Side chains at the interface between a minibinder and an RpiR family regulator

The starting design is a 68-residue minibinder that rests mainly two helices against its target, an RpiR family transcriptional regulator from Klebsiella pneumoniae, possibly just one domain of it. All structures here are computed, and every verdict on binding is a prediction from a modeled interface, not a measurement.

Target sequence: KGMTEKEVIEEIYKYIPYEECRKMAEVINNSRSVIILSNSFLFNIANVMRESISSSNRKVYLVERSNNELIKTILRKVDCVFILTLTGQWINSCQYINNVSEKSQLCLISGSVPAILKNKPIHTIELNNYPQMLYANYFSHKYLESIVFNIVQSVI

Starting binder sequence: MTLEEARRYLKEMLESEGVYDVEFDTEKDTVTVIDKQEGKAYAGTSSDRNVLAKASFVGNFSAFKQIN

In silico complex, binder last:
Amino acid sequence: KGMTEKEVIEEIYKYIPYEECRKMAEVINNSRSVIILSNSFLFNIANVMRESISSSNRKVYLVERSNNELIKTILRKVDCVFILTLTGQWINSCQYINNVSEKSQLCLISGSVPAILKNKPIHTIELNNYPQMLYANYFSHKYLESIVFNIVQSVI
Amino acid sequence: MTLEEARRYLKEMLESEGVYDVEFDTEKDTVTVIDKQEGKAYAGTSSDRNVLAKASFVGNFSAFKQIN
């Protein structure tokens, strides 16, 4: 019923989507500019990601999802839009998603792909595709941290 | 994680999405989630860790009952 932290991590590792993580890292490696969009709940994870992938050759913006006008402007200019969320539902009400350049790569980590994005070329990690063992111990935050770790460790 | 921490986690997680309101009535042992985007309301047992965990994972309301 209750799992130790070691047991939680061991279970998480059975479900890390390594190939998708590698593809997202490759997108970031080929990007000179990245925006990370996050809700407030995940902002600490998003900030670790920002710090980990920033370099002299890569400008990384981290913006909380409700900063609509700033986001709208930045989305036009970046090589990569990286969206970090759990449910993904807030994206359906985001007018600014229409401002993503057709030349930009779009990466999404979310429970499911929100309707507004379903017909766009995107790189996804859908958390709902993994077994529900995570619900018993509130793993979603830890699982997301582990996914982000596996992406950033492959970024140059 | 205590039950109170689990409740706080659920509320913070869902409300940070900007589309949900989460209300607890612990005397009635009820948690209500209002999905403002879809216009739906869900009720679940506020002391049931499995109910809270499913909703906390990715907004899985299968252990809730839609009430509208």

The binder's first helix lays Tyr9, Glu12, Met13 and Ser16 around target Phe41, while its Glu17 hydrogen bonds to target Asn39, Thr85 and Thr87. The second helix lies along the target loop bearing Tyr135 and Tyr138, and reaches target Leu127 with Phe57 and Val58. Each new design makes substitutions in the best binder so far and is compared with it.

The first design changes Gly18 to Ser, in a loop that grazes target Arg65, and Lys54 to Leu, where the second helix rests on target Tyr135. In this model, the pair appears to leave the binder worse at binding. No reliable pose emerges, so the new contacts are unknown. Losing glycine's flexibility or lysine's long, charged side chain could each be responsible.

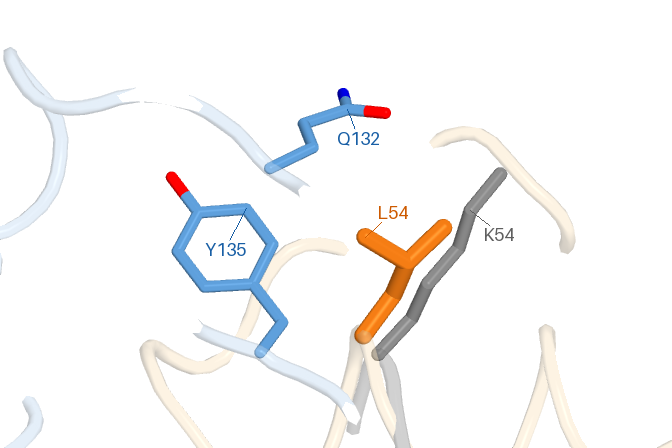
Lys54 to Leu near target Gln132 and Tyr135, with the old side chain gray, the new one orange and target residues blue. Each close-up shows one of several predicted models, with close polar atoms joined by dashes; the text goes by what most predictions agree on, which may be fewer bonds.

Next comes Ala6 to Lys, in the first helix, where the alanine touches target Tyr138. The predicted outcome is a gain of affinity. The lysine packs against target Asn137 and hydrogen bonds to it, while binder Phe57 trades target Leu127 for Gln132. A longer side chain with a polar tip probably reaches partners that a methyl group cannot. This becomes the best design so far.

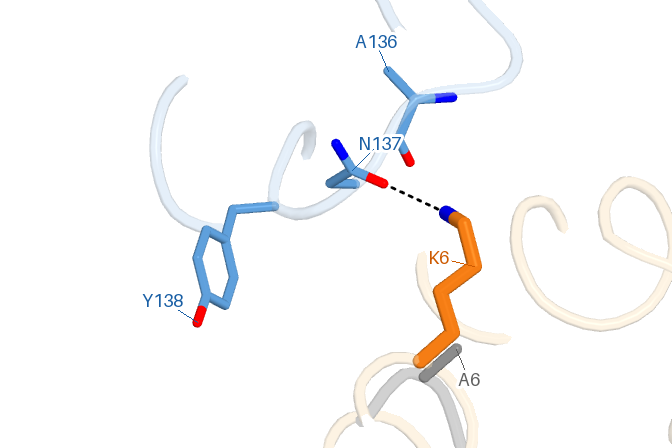
Ala6 to Lys beside target Ala136, Asn137 and Tyr138.

Asp35 to Tyr alters a second-strand position with no lasting target contact, and is paired with Val58 to Lys, where valine sits against target Leu86, Gly111 and Leu127. All told, this variant is predicted to bind far more weakly. Its placement is uncertain. A charge may be unwelcome among those nonpolar neighbors in this pose, but the two substitutions are not separated.

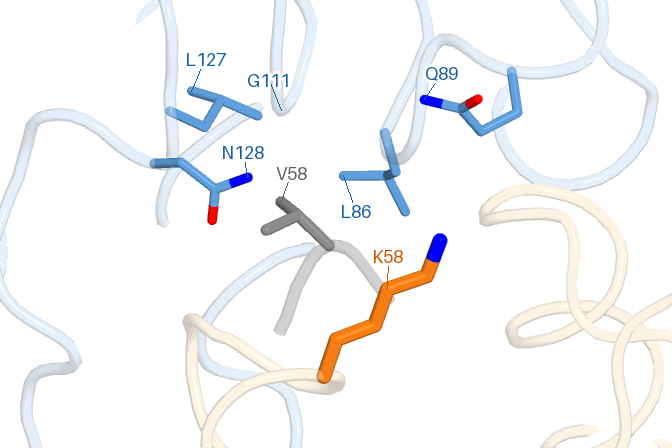
Val58 to Lys, laid onto the earlier design's pose, near target Leu86, Gly111 and Leu127.

Tyr9 to Phe removes the hydroxyl from a residue that packs against target Phe41 and Tyr138 and hydrogen bonds to target Ser140. It is worth a look, because it impairs predicted binding. The model cannot place this binder confidently. Since the ring is retained, the likely cost is the hydroxyl's ability to hydrogen bond.

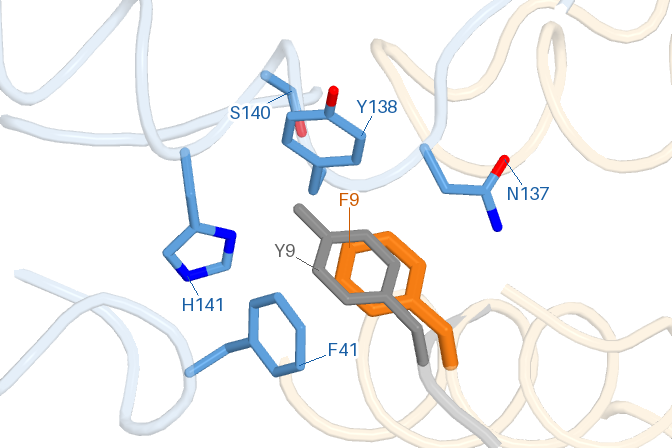
Tyr9 to Phe among target Phe41, Tyr138, Ser140 and His141.

Now we try Phe57 to Leu, at a second-helix position touching target Gln132, Ser140 and Tyr143. Binding drops sharply, according to the model, and no dependable complex results. Leucine is still hydrophobic, but it is shorter and branched, and may not span the surface that the ring covers.

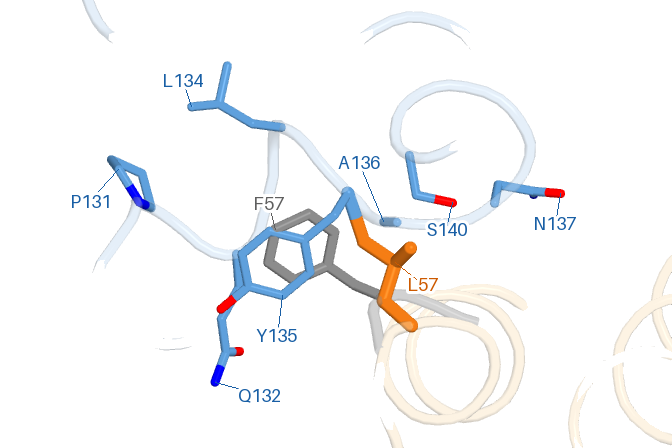
Phe57 to Leu near target Gln132, Tyr135 and Ser140.

Ala41 to Ser, in the binder's third strand, comes with Val51 to Glu in its second helix; neither original residue steadily touches the target. In this model, they leave binding about the same. The new residues also stay clear of the target, which probably explains the tolerance. Elsewhere, binder Tyr9 gains a hydrogen bond to target His141, while Met1 and Lys6 lose packing on target Asn137. Neither substitution is kept.

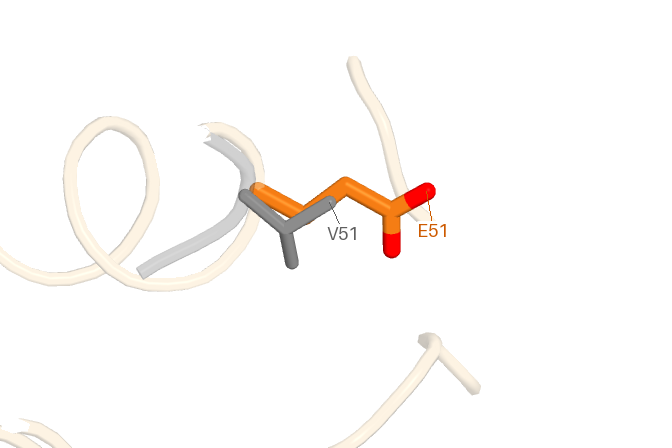
Val51 to Glu, with no target residue close enough to draw.

Phe24 to Tyr and Lys36 to His, at strand positions without steady target contact, are combined with Val58 to Lys, again replacing the valine against target Leu86, Gly111 and Leu127. The predicted outcome is a loss of affinity, with no trustworthy pose. Lys58 is common to two setbacks, making it a suspect in this setting, though it has not been tested alone.

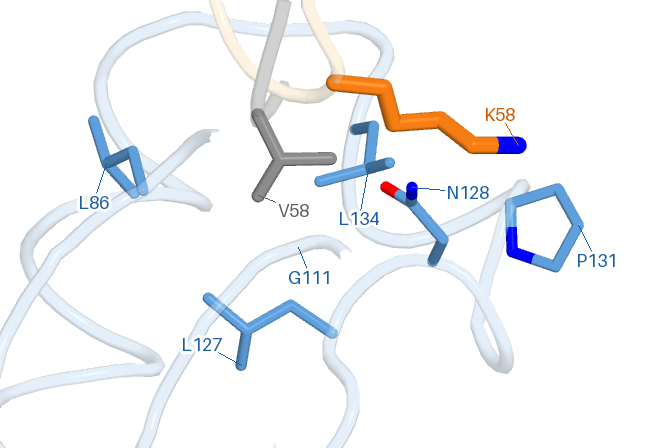
Val58 to Lys near target Leu86, Gly111, Leu127 and Asn128.

The next design has Leu14 to Gly, Gln37 to Ala and Ala53 to Leu. Leu14 only brushes target Thr87, Gln37 hydrogen bonds to the backbone of target Gln89, and Ala53 has no persistent contact. All told, the variant is expected to bind much more weakly. Its pose is unresolved. Glycine may destabilize the first helix, and alanine cannot make glutamine's side-chain bond, but the blame cannot be apportioned.

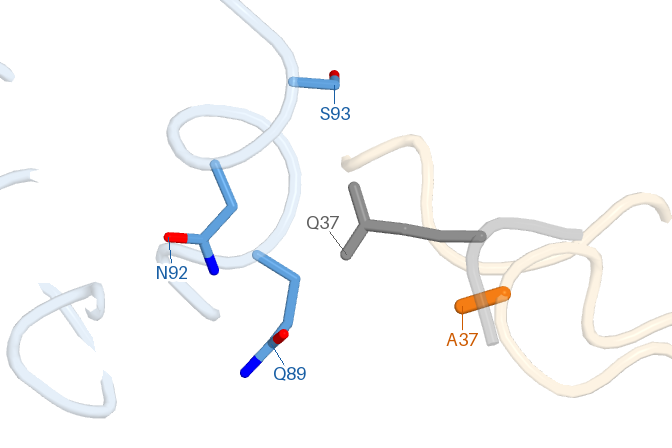
Gln37 to Ala beside target Gln89, Asn92 and Ser93.

Met13 to Leu replaces a first-helix side chain lying against target Phe41 and Leu86. This substitution deserves attention because it weakens modeled binding. No convincing pose is found. The two residues are similar in size and oiliness, so shape probably matters: an unbranched, flexible methionine may fit where a forked leucine does not.

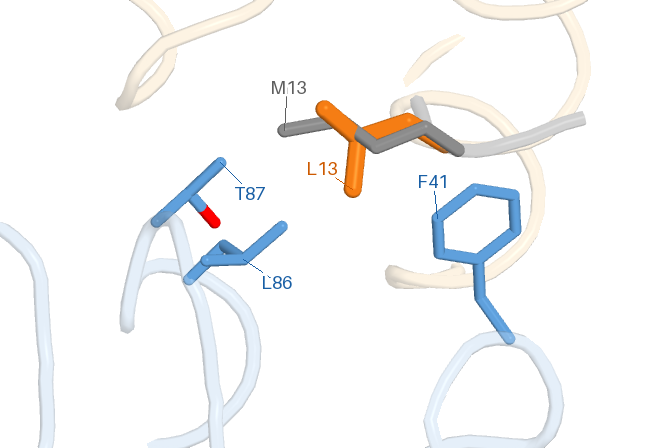
Met13 to Leu among target Phe41, Leu86 and Thr87.

We now pair Asp35 to Tyr with Ser56 to Ala. Asp35 has no steady partner, while Ser56, in the second helix, hydrogen bonds through its backbone to target Ser140. Predicted binding rises greatly. Tyr35 packs against target Gln89, and Ala56 against target Thr87, a change of neighbors suggesting that the second helix has shifted. Binder Glu17 gains a bond to the backbone of target Thr87 and loses one to Asn39; Tyr9 gains a bond to target His141, and Gln37 loses its bond to target Gln89. Alanine's preference for helices and tyrosine's added surface could both help. Both are carried forward in the best design so far.

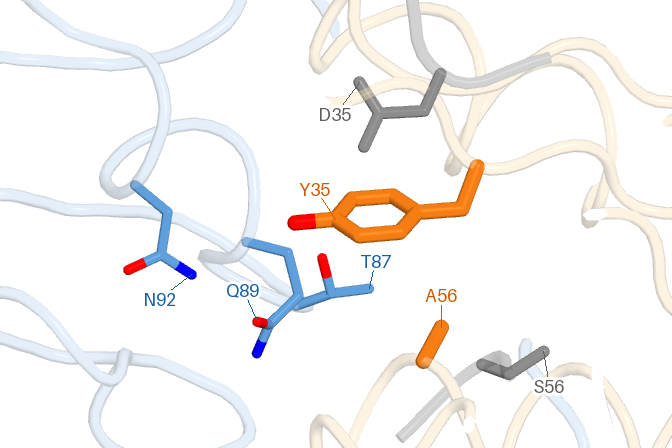
Ser56 to Ala and Asp35 to Tyr, with the old binder laid onto the new pose, near target Thr87, Gln89 and Asn92.

Gln37 to Met changes a strand residue that now merely skims target Asn92 and Ser93. In this model, it leaves the binder no better or worse. Methionine hardly reaches target Asn92, and binder Tyr9 loses its bond to target His141. Position 37 seems peripheral in this pose, and Gln37 stays.

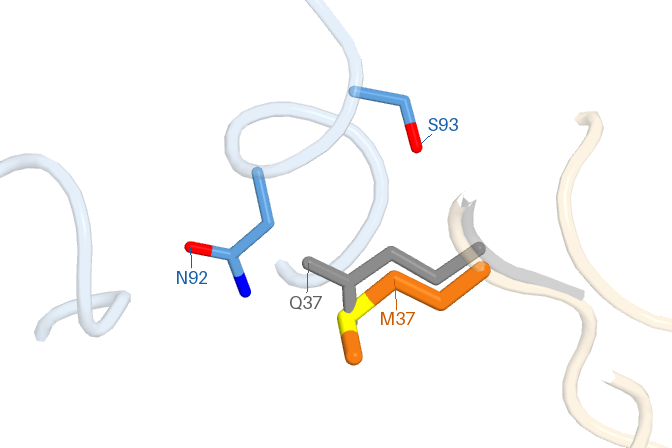
Gln37 to Met near target Asn92 and Ser93.

Met13 to Val, Val19 to Trp and Val58 to Tyr come together. Met13 touches target Phe41 and Leu86, the loop residue Val19 touches target Trp90, and the backbone of Val58 hydrogen bonds to target Ser112. The predicted outcome is a large loss of affinity, without a credible pose. A short, branched residue at 13 fits the earlier concern about shape, although either new ring could also crowd the interface.

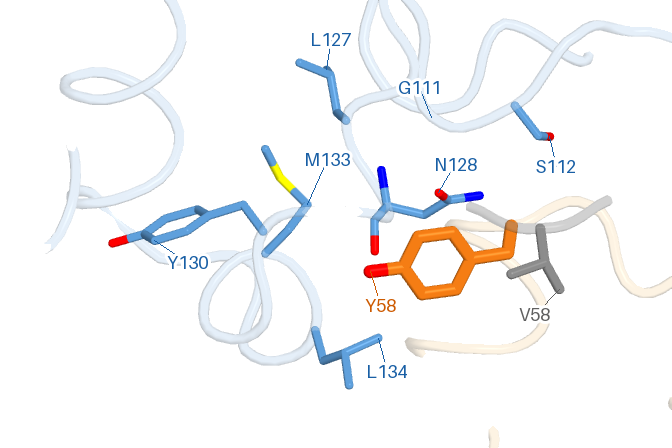
Val58 to Tyr, laid onto the earlier design's pose, near target Gly111, Ser112 and Leu127.

Another design makes Glu12 to Tyr, Glu17 to Ala and Arg49 to Glu. Glu12 leans on target Phe41, and Arg49 bonds to the backbone of target Tyr135. Glu17 hydrogen bonds to target Thr87 and to the backbone from Thr87 through Gln89, and packs against target Trp90. All told, the variant is computed to bind far more weakly, and cannot be placed reliably. Losing a carboxylate well suited to accepting backbone hydrogen bonds is a plausible cause, but the new ring and the charge reversal may contribute.

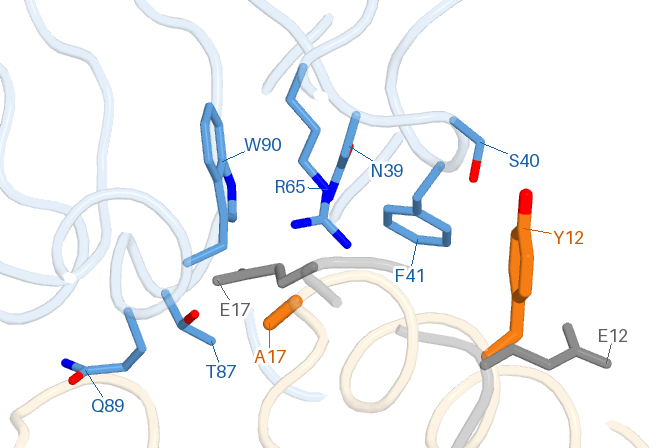
Glu17 to Ala and Glu12 to Tyr near target Phe41, Thr87, Gln89 and Trp90.

Tyr35 to Val removes the ring that lies against target Gln89. It is instructive because it hardly moves predicted binding. Valine makes no steady contact, but binder Val19 and Tyr20 now touch target Gln89, perhaps compensating. The ring thus seems dispensable, and the earlier gain may owe more to Ala56 or to removing the aspartate. Tyr35 is retained.

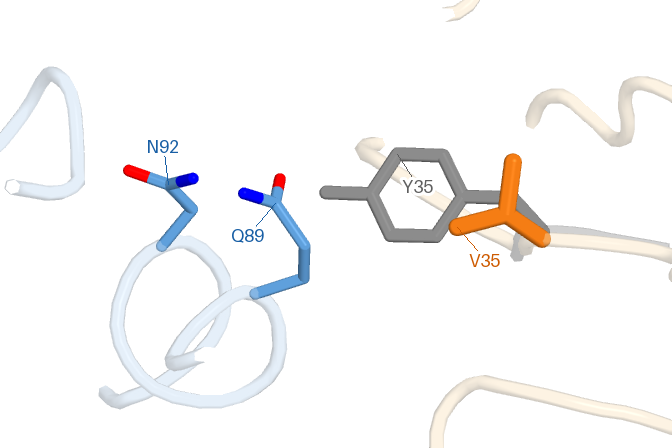
Tyr35 to Val near target Gln89 and Asn92.

Next we try Tyr9 to Ala with Gly59 to Thr. Tyr9 packs on target Phe41 and Ala136 through Tyr138, and bonds to target His141 and the Asn137 backbone; Gly59, in a loop, grazes target Gln89 and Ser112. Binding falls steeply in the model, leaving no clear pose. Losing both ring and hydroxyl is a likely cause, consistent with the Phe9 result, though threonine may also strain the loop.

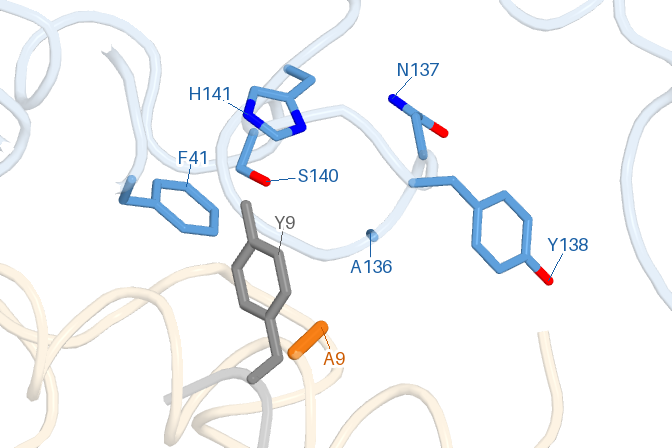
Tyr9 to Ala among target Phe41, Asn137, Tyr138 and His141.

Thr26 to Pro, at a loop position without steady contact, joins Ala53 to Leu and Val58 to Lys. Ala53 scarcely reaches target Leu134 and Ala136, and Val58 bonds through its backbone to target Ser112. In this model, the trio appears to improve binding. Leu53 packs on target Ala136, Lys58 keeps the backbone bond, and Pro26 stays off the target. Binder Lys6 now touches target Tyr138, and Tyr9 exchanges its Ala136 contact and Asn137 backbone bond for bonds to target Ser140 and the His141 backbone.

Leucine may fill a gap and proline may stiffen the loop, but no substitution can be credited alone. Leu53 and Lys58 both appeared in poorer designs, with different companions and before the apparent helix shift. Position 58 no longer packs among the target's leucines, which may make a charge acceptable. All three enter the best design so far.

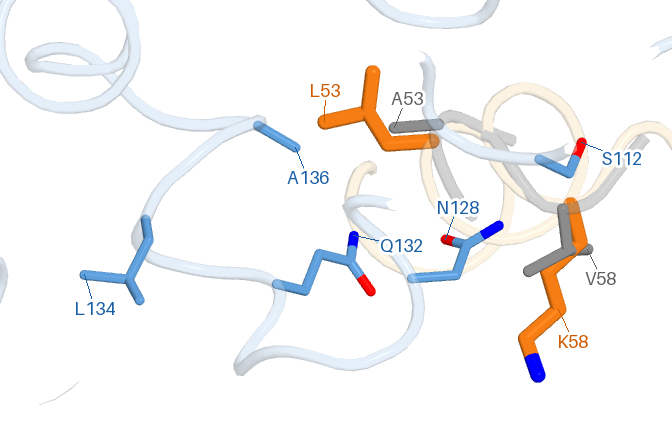
Val58 to Lys and Ala53 to Leu near target Ser112, Leu134 and Ala136.

Ser16 to Val is combined with Tyr35 to Asn and Ala56 to Gln. Ser16 hydrogen bonds to target Asn39 and nestles against target Ser40 and Phe41; Tyr35 touches target Gln89, and Ala56 lightly meets target Thr87 and Gln89. The predicted outcome is a severe loss of affinity, with no settled pose. Since position 35 tolerated valine, suspicion falls more on losing the hydroxyl at 16 or adding bulk at 56.

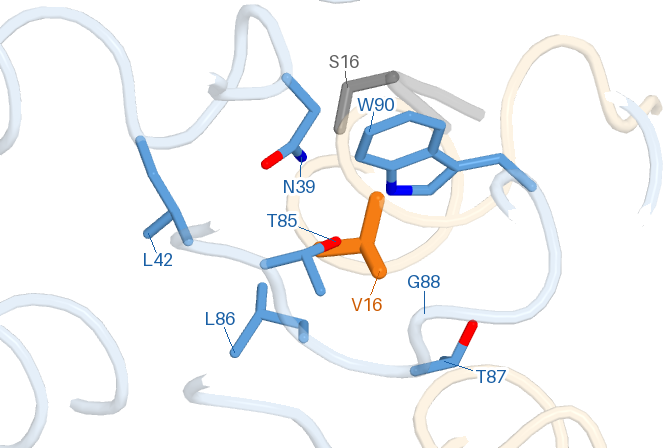
Ser16 to Val, laid onto the earlier design's pose, near target Asn39, Thr87 and Trp90.

Val19 to Ile, Tyr35 to Phe and Phe57 to Met follow. Val19 touches target Trp90 and Tyr35 touches target Gln89, while Phe57 now packs on target Leu86, Thr87, Gly111, Tyr135 and Ala136. All told, predicted binding is essentially unchanged. Ile19 adds contact with target Gln89 as Phe35 loses it. Met57 keeps most of the ring's neighbors, exchanging target Ala136 for Leu127, and preserves the backbone bonds to target Ser112 and Asn128. Methionine may supply reach that leucine lacked, though leucine was tested in the earlier pose. None of these is kept.

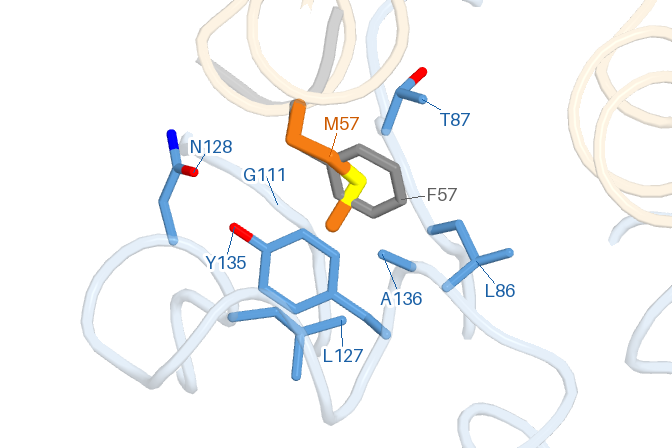
Phe57 to Met among target Leu86, Thr87, Gly111, Leu127 and Tyr135.

Ser16 to Tyr enlarges the residue that bonds to target Asn39, packs on target Ser40 and Phe41, and links through its backbone to target Arg65. It merits a look because it badly impairs predicted binding. No reliable pose remains. Tyrosine has a hydroxyl too, but holds it beyond a bulky ring, so this site probably needs a small polar side chain.

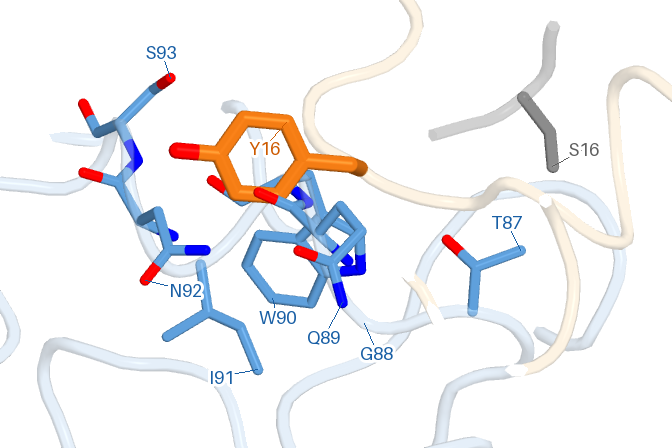
Ser16 to Tyr, laid onto the earlier design's pose, near target Thr87, Gln89 and Trp90.

The best design overall carries Ala6 to Lys, Thr26 to Pro, Asp35 to Tyr, Ala53 to Leu, Ser56 to Ala and Val58 to Lys. It is predicted to bind far better than the starting design, with a confidently modeled interface.

Final binder sequence: MTLEEKRRYLKEMLESEGVYDVEFDPEKDTVTVIYKQEGKAYAGTSSDRNVLLKAAFKGNFSAFKQIN

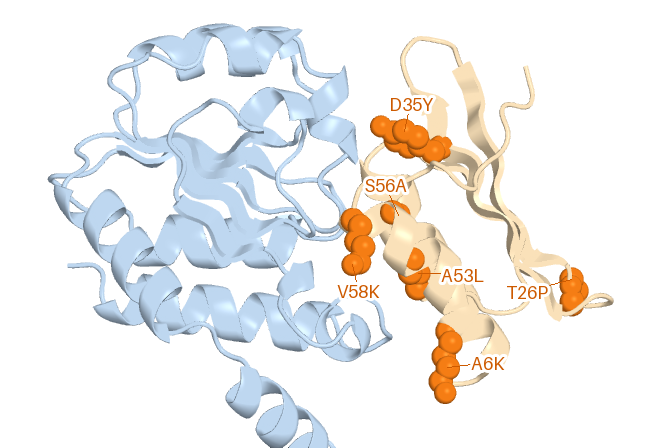
The whole final complex, with the target pale blue, the binder pale orange and side chains that differ from the start shown as orange spheres.

For this target, the predictions favor a first helix fitted closely around target Phe41. That means tyrosine at binder position 9, offering both a ring and a hydroxyl near target Ser140 and His141, flexible methionine at 13, and small, polar serine at 16 facing target Asn39. Lysine at 6 helps beside target Asn137 and Tyr138. Glutamate at 17 appears to anchor the target's Thr87 to Gln89 loop, though it was never replaced alone.

On the second helix, the predictions favor phenylalanine, or possibly methionine, at 57, with backbone bonds to target Ser112 and Asn128. Small alanine at 56, leucine at 53 and lysine at 58 belong to favorable combinations whose benefit may depend on the pose. Positions 35, 37, 41 and 51 of the binder look more forgiving. The models argue against removing the hydroxyl at 9, putting branched side chains at 13 or leucine at 57, and adding bulk at 16.